The starting design is a 94-residue minibinder that sits against its target, a PIN domain-containing protein, through its first helix, first strand and the loop between them.

Target sequence: MKATVYVETSVLSYLTARPSNDLRAMANQSVTTEWWETRKSRYSVVVSDLVVSEAGCGHPDAAQRRLAAIAGVPLLQVSENVRLLAIALIDSHALPQKAEADAYHVALAAVNGVEYLLTWNCTHIANAHTRPKIEATCRTLGYEPPVICTPIELMED

Starting binder sequence: QVNKEALETFYEVARIMIRKAALDGDYDYDDPNVLFAFVYRFPAGAGDVEASLDYMEDRLQENYGDDDENVRIRFSSVKNADGSTTVTVRKIRQ

Predicted complex (target, then binder):
């Protein structure tokens, strides 16, 4: 019944980071918190073992805050089909080799039939230049691509 | 005994994380010799994960280790009360 949202690691970073002095970052922090607190309940939220691994990186205090935010959230697992799609995303040049982890986030969402992939990664994931190739590659392997969006784009229904 | 699929999933995640860390810059750790670290949790049903960790560490170091001989990949583990196993993977300057 509820639409499924895969929350990619960058969203957790904005959600739990200390307030930024940078105006753009502060605005992104604010909308992320608003989405998390006032919109998230409309969705079935999932993360993955890769998100947990990324969220646990860095300074222990910051890592614990990110991990605490997703306590009890269901985890999608990196599987053979996820690996095959991630490889296809790299081989088709939808994503560069250096963004292999980002290819796995897309693959985790697509293989598991997730409706929305929520991210702040505008370099590789939420990027207008790469989205058509991502979508084409997913469909070539028989998966419907998730709708890739930022928290701003998922504030209004 | 140990679930081989669970070990393969762990190895895949670990190699992704190590390769990503080689491209990433600033990580802030309390211990200055820790260059990178992440945590992975095996579910209780995975079996005796600890028995396989030395082999997995050696394999990851051989295939994805740093060119600097003073930098090594090291695992540590904790068996949790619920039967799950938490593995911390570190890249450490020795």
């Amino acid at each position: 019944m509820k639409a499924t949202v895969y929350v990619e690691t960058s969203v957790l970073s904005y959600l739990t980071a200390r307030p930024s002095n940078d105006l753009r970052a502060m605005a992104n922090q604010s909308v992320t918190t608003e989405w998390w607190e006032t919109r998230k309940s409309r969705y079935s939220v999932v993360v993955s073992d890769l998100v947990v691994s990324e969220a646990g990186c860095g300074h222990p205090d910051a890592a614990q805050r990110r991990l605490a935010a997703i306590a009890g959230v269901p985890l999608l697992q990196v599987s053979e089909n996820v690996r095959l799609l991630a490889i296809a995303l790299i081989d088709s040049h939808a994503l560069p080799q250096k963004a292999e982890a980002d290819a796995y986030h897309v693959a985790l969402a697509a293989v598991n039939g997730v409706e929305y992939l929520l991210t702040w990664n505008c370099t590789h994931i939420a990027n207008a230049h790469t989205r058509p190739k991502i979508e084409a590659t997913c469909r070539t392997l028989g998966y419907e691509p998730p709708v890739i969006c930022t928290p701003i784009e998922l504030m209004e229904d | 005994q140990v679930n081989k699929e669970a070990l393969e999933t762990f190895y895949e995640v670990a190699r992704i994380m190590i390769r990503k860390a080689a491209l990433d810059g600033d990580y802030d750790y309390d211990d200055p010799n820790v260059l990178f670290a992440f945590v992975y949790r095996f579910p209780a049903g995975a079996g005796d994960v600890e028995a396989s960790l030395d082999y997995m560490e050696d394999r990851l170091q051989e295939n994805y280790g740093d060119d600097d001989e003073n930098v090594r990949i090291r695992f540590s583990s904790v068996k949790n009360a619920d039967g799950s196993t938490t593995v911390t993977v570190r890249k450490i300057r020795q």

Along the binder's helix, Val13, Ile16 and Met17 make nonpolar contacts, while Arg15, Arg19 and Lys20 form salt bridges with target glutamates. The loop meets target Gly58 and His59, and the strand lays aromatic side chains against target Asp49, Ser53 and Cys57.

All structures and effects described here come from computational prediction rather than measurement. Each candidate adds mutations to the best binder so far, called the reference, and is compared with it. Residues belong to the binder unless assigned to the target.

## Candidate 1: L23D+E69D

Leu23 in the first helix rests against target Lys98, whereas loop residue Glu69 has no steady partner on the target. Modelled in the complex, the L23D+E69D variant is seemingly no different as a binder and is not retained. Asp23 only grazes the lysine, suggesting that the leucine contact contributes little.

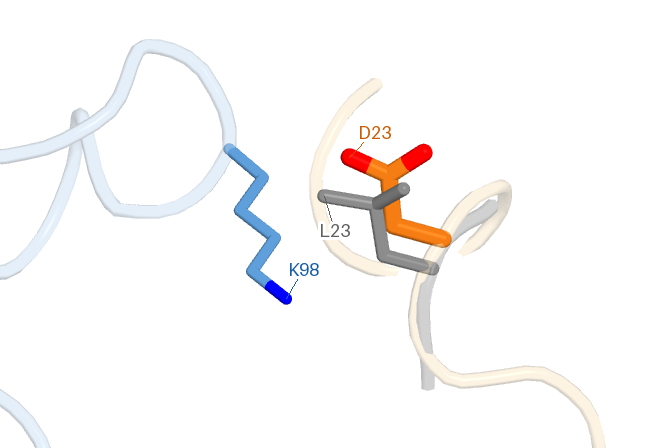
L23D beside target Lys98, with the old side chain in gray, the new one in orange and the target in blue. These views use one predicted model apiece and draw its polar contacts as dashes; the text goes by what most predictions agree on, which may be fewer bonds.

## Candidate 2: T9M+M17N

In the helix, Thr9 touches target Val78 and hydrogen-bonds to its backbone, while Met17 lies against target Ser53 and Glu54. T9M+M17N yields a binder predicted to grip less firmly than the reference, which stays. Met9 contacts target Val78 and Ser79 without that bond, and Asn17 hydrogen-bonds to target Ser53. A short amide may be a poor substitute for methionine's nonpolar surface, although the two mutations are not separated.

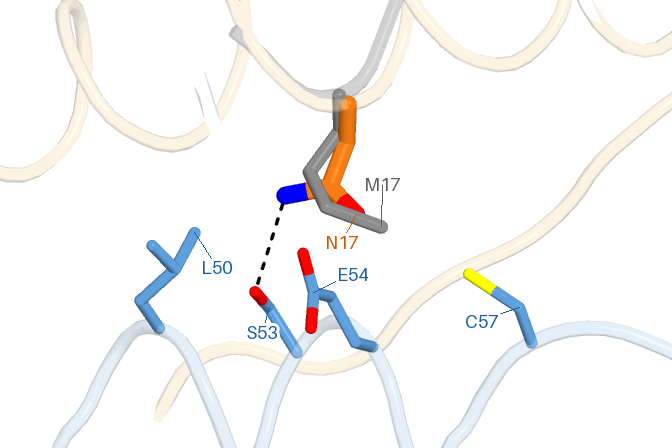
M17N among target Leu50, Ser53, Glu54 and Cys57.

## Candidate 3: Y27M

Loop residue Tyr27 only brushes target Cys57 and Gly58. For the Y27M variant, we would expect binding on par with the reference, so tyrosine remains. Met27 settles against target Gly58 and Glu12 reaches target Val78, apparently without adding much.

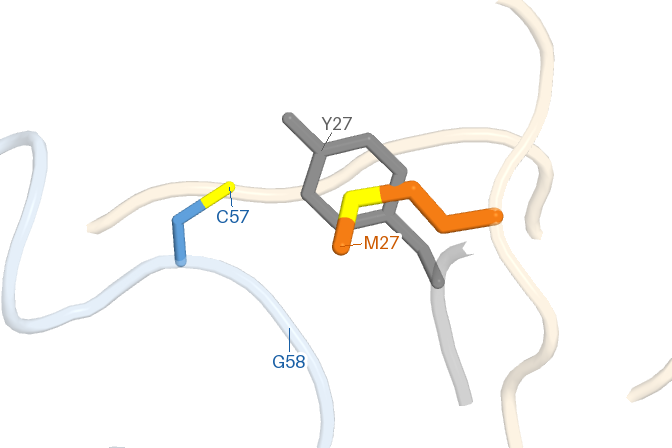
Y27M near target Cys57 and Gly58.

## Candidate 4: R19N+D67G

Arg19 in the helix forms a salt bridge with target Glu100, while loop residue Asp67 makes no persistent target contact. The modelled R19N+D67G variant is seemingly a stronger binder and becomes the reference. Asn19 scarcely reaches the glutamate, but the strand engages further: Val39 and Arg41 meet target Val52, and the Val39 backbone hydrogen-bonds to target Ser53. Closer seating of the strand may outweigh the lost bridge, though neither mutation can be credited alone.

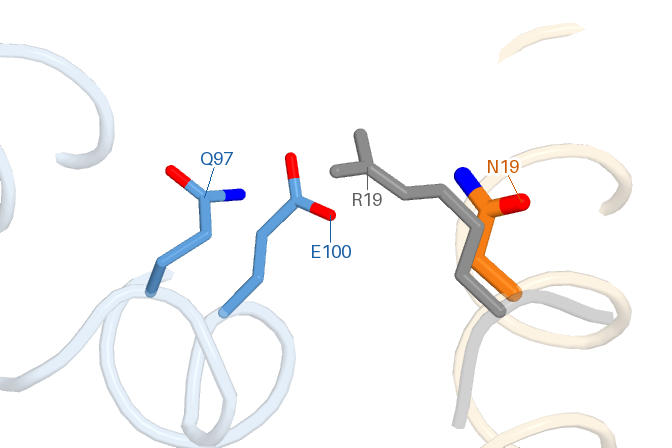
R19N near target Gln97 and Glu100.

## Candidate 5: Y40T+R41M

On the strand, Tyr40 lies against target Asp49 and hydrogen-bonds to it, and Arg41 contacts target Val52. Y40T+R41M yields a binder predicted to grip far less firmly, and it is set aside. Thr40 hydrogen-bonds to target Ser53 instead, and Met41 only skims target Val52 and Leu75. Despite some new contacts elsewhere, the loop loses its hydrogen bonds to target His59. Removing the ring, the arginine or both probably unsettles this side of the interface.

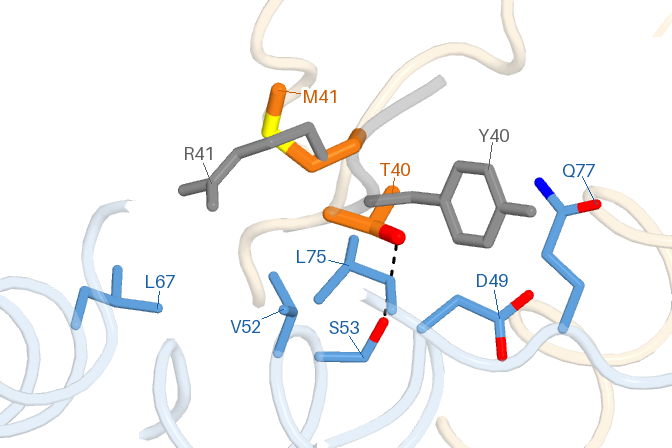
Y40T+R41M with target Asp49, Val52, Ser53, Leu67, Leu75 and Gln77.

## Candidate 6: R15H

From the helix, Arg15 makes a salt bridge to target Glu100 and a hydrogen bond to target Tyr104. For R15H, we would expect binding to match the reference, which is kept. His15 makes neither bond, while Glu12 gains contact with target Val78 and Tyr104. These gains may compensate, or competition from water may limit what the arginine's bonds are worth.

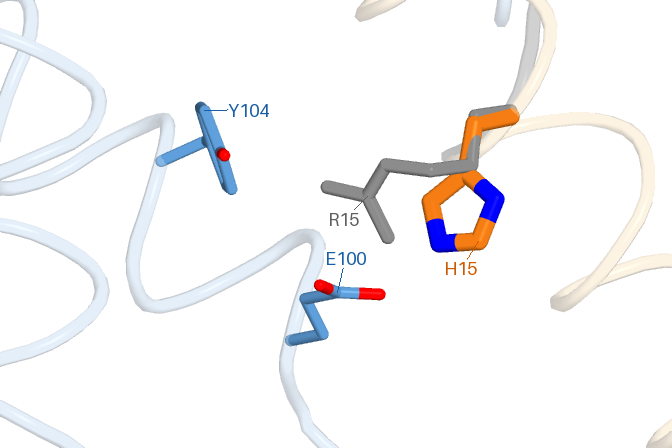
R15H beside target Glu100 and Tyr104.

## Candidate 7: T9A

Helix residue Thr9 still touches target Val78 and hydrogen-bonds to its backbone. The T9A variant, modelled with the target, appears to bind more strongly and is carried forward. Ala9 keeps the contact without the bond, Glu12 closes on target Val78 and Tyr104, and Arg41 reaches target Leu75. The loop's bonds to target His59 and the contact of Val39 with target Val52 are lost. Alanine, being small and favorable to helices, plausibly lets this end of the helix sit better.

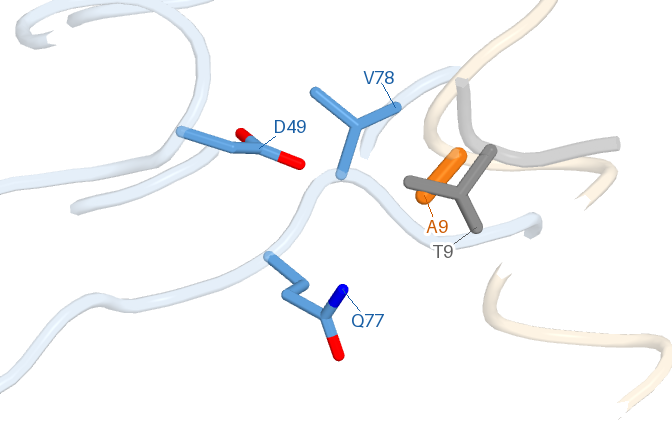
T9A near target Asp49, Gln77 and Val78.

## Candidate 8: A6Q+Y29N

In this reference, helix residue Ala6 makes only glancing contact with target Gln77, as does loop residue Tyr29 with target Gly58. A6Q+Y29N yields a binder predicted to grip just as firmly, and neither mutation is kept. Gln6 hydrogen-bonds to target Gln77, while Asn29 has no steady target contact. Both positions may be peripheral, or their effects may cancel.

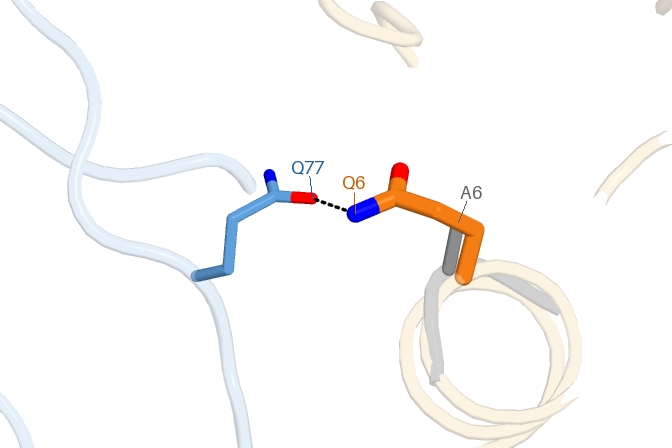
A6Q beside target Gln77.

## Candidate 9: I18F+F75L

Neither Ile18 in the first helix nor Phe75 in the second strand consistently touches the target. For I18F+F75L, we would expect stronger binding, and this variant becomes the reference. The new side chains also stay off the target, yet Ile16, Lys20 and Tyr27 gain contacts with target Leu50, Ala101 and Cys57, respectively. Direct contacts cannot explain the gain, but repacking within the binder might adjust how the helix is presented.

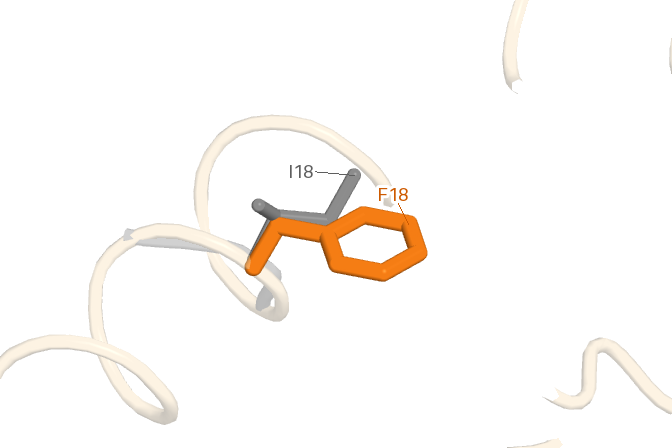
I18F, with no target residue close enough to be drawn.

## Candidate 10: D28E

In the current reference, loop residue Asp28 shares a backbone-to-backbone hydrogen bond with target His59. The modelled D28E variant seems no different as a binder, so aspartate stays. Glu28 keeps the charge but has no lasting target contact, which suggests that the bond is dispensable.

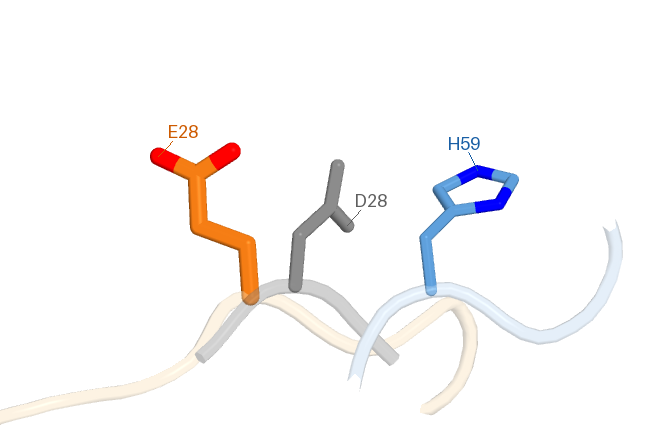
D28E near target His59.

## Candidate 11: N19A+F38Y

Asn19 in the helix lies just within reach of target Glu100, and Phe38 on the strand brushes target Ser53 and Gly56. N19A+F38Y is predicted to hold the target as firmly as the reference and is not adopted. Ala19 loses contact, while Tyr38 rests against target Ser53. Position 19 apparently needs no polar partner, and the added hydroxyl brings no evident benefit.

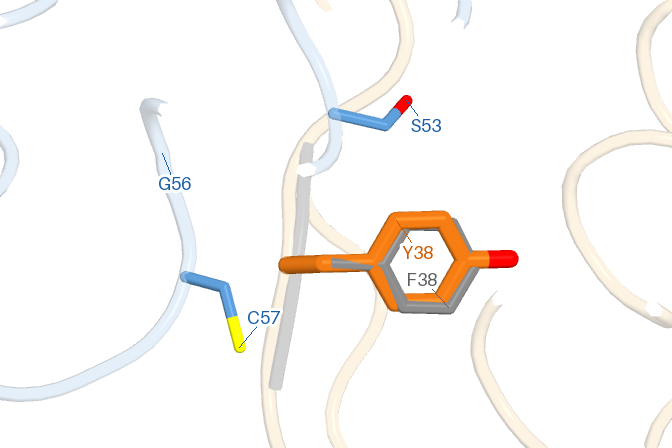
F38Y beside target Ser53, Gly56 and Cys57.

## Candidate 12: V13W

Val13 in the helix nestles against target Leu50 and Val78. For V13W, we would expect far weaker binding, so valine remains. The variant cannot be placed reliably on the target, leaving its contacts unknown. The likely cause is that a bulky indole cannot fit a nonpolar site suited to valine.

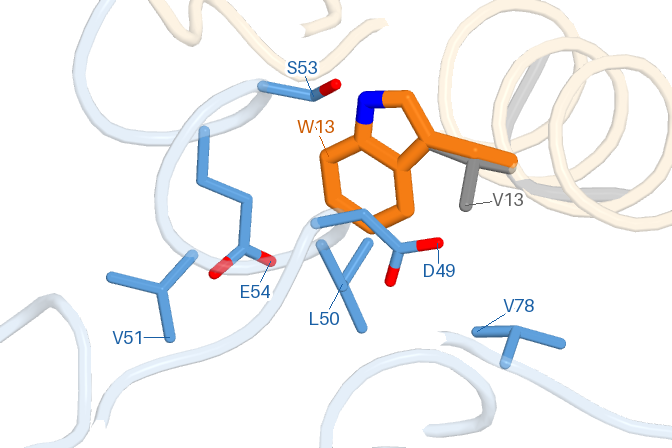
V13W laid onto the reference pose, with target Asp49, Leu50, Val51, Ser53, Glu54 and Val78.

## Candidate 13: Y29D+Y40F

Loop residue Tyr29 now lies against target Gly58. On the strand, Tyr40 rests on target Asp49 and hydrogen-bonds to it and to target Gln77. In the modelled complex, Y29D+Y40F seemingly binds no differently, and the reference stands. Asp29 merely grazes target Pro60, while Tyr27 takes over at target Gly58. Phe40 loses the hydrogen bonds but stays against target Asp49, suggesting that the ring matters more than its hydroxyl.

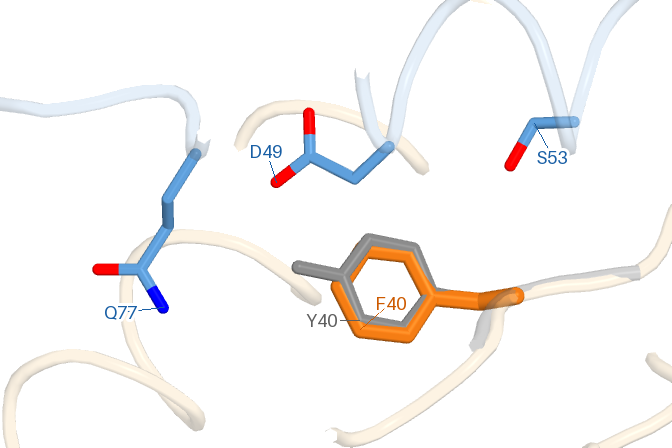
Y40F with target Asp49, Ser53 and Gln77.

## Candidate 14: I16W+D30V

Helix residue Ile16 sits among target Leu50, Ala101 and Tyr104, and loop residue Asp30 hydrogen-bonds to target His59. I16W+D30V yields a binder predicted to grip less firmly and is dropped. Trp16 contacts target Glu100 and Tyr104, Val30 meets target His59 and Pro60, and Arg15 and Lys20 lose their respective bonds to target Tyr104 and Glu54. The large ring probably displaces the helix, though D30V may contribute.

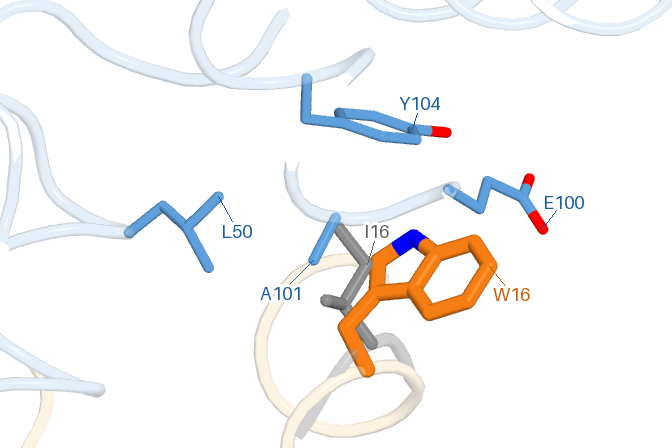
I16W among target Leu50, Glu100, Ala101 and Tyr104.

## Candidate 15: I16R+F38I

Ile16 occupies the same nonpolar patch, while strand residue Phe38 lightly touches target Ser53 and Gly56. For I16R+F38I, we would expect binding far weaker than that of the reference, which is retained. No dependable binding arrangement emerges. Burying a long, charged side chain in that patch is a plausible cause, although the strand mutation cannot be excluded.

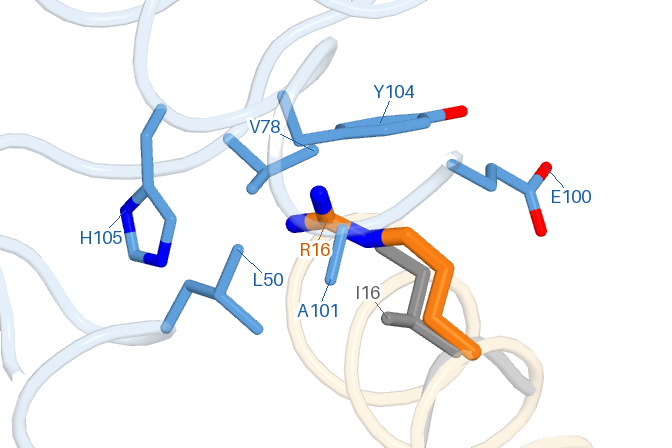
I16R laid onto the reference pose, with target Leu50, Val78, Glu100, Ala101, Tyr104 and His105.

## The resulting design and the target's preferences

The best design carries T9A+I18F+R19N+D67G+F75L and is predicted to bind far more strongly than the start.

Final binder sequence: QVNKEALEAFYEVARIMFNKAALDGDYDYDDPNVLFAFVYRFPAGAGDVEASLDYMEDRLQENYGDGDENVRIRLSSVKNADGSTTVTVRKIRQ

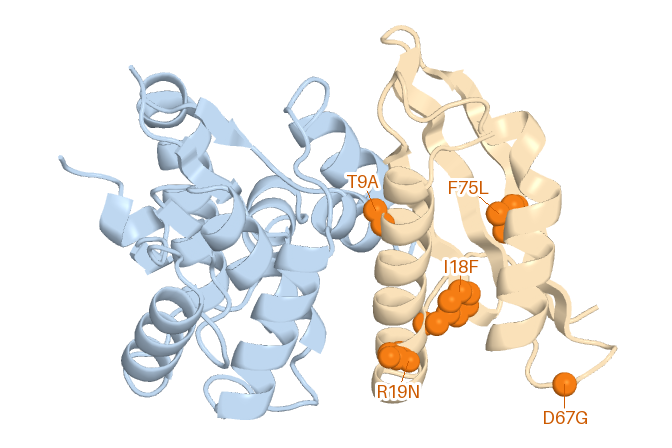
The final complex, with the target in pale blue, the binder in pale orange and side chains that differ from the start as orange spheres.

The predictions favor a helix with compact nonpolar side chains at its center: Val13 against target Leu50 and Val78, and Ile16 against target Leu50, Ala101 and Tyr104. Beside them, Met17 covers target Ser53, Glu54 and Cys57, and Lys20, never varied, pairs with target Glu54. On the strand, they favor a Val39 backbone bond to target Ser53, an aromatic ring at position 40 against target Asp49, and Arg41 along target Val52 and Leu75.

Alanine is preferred to threonine at position 9, and mutations away from the interface can also help. The salt bridges to target Glu100 and the contacts of positions 23 and 27 to 29 appear individually replaceable. The predictions argue most directly against bulk at position 13. Less certainly, because these mutations come in pairs, they disfavor bulk or charge at 16, a short polar residue at 17, and giving up the ring at 40 together with Arg41.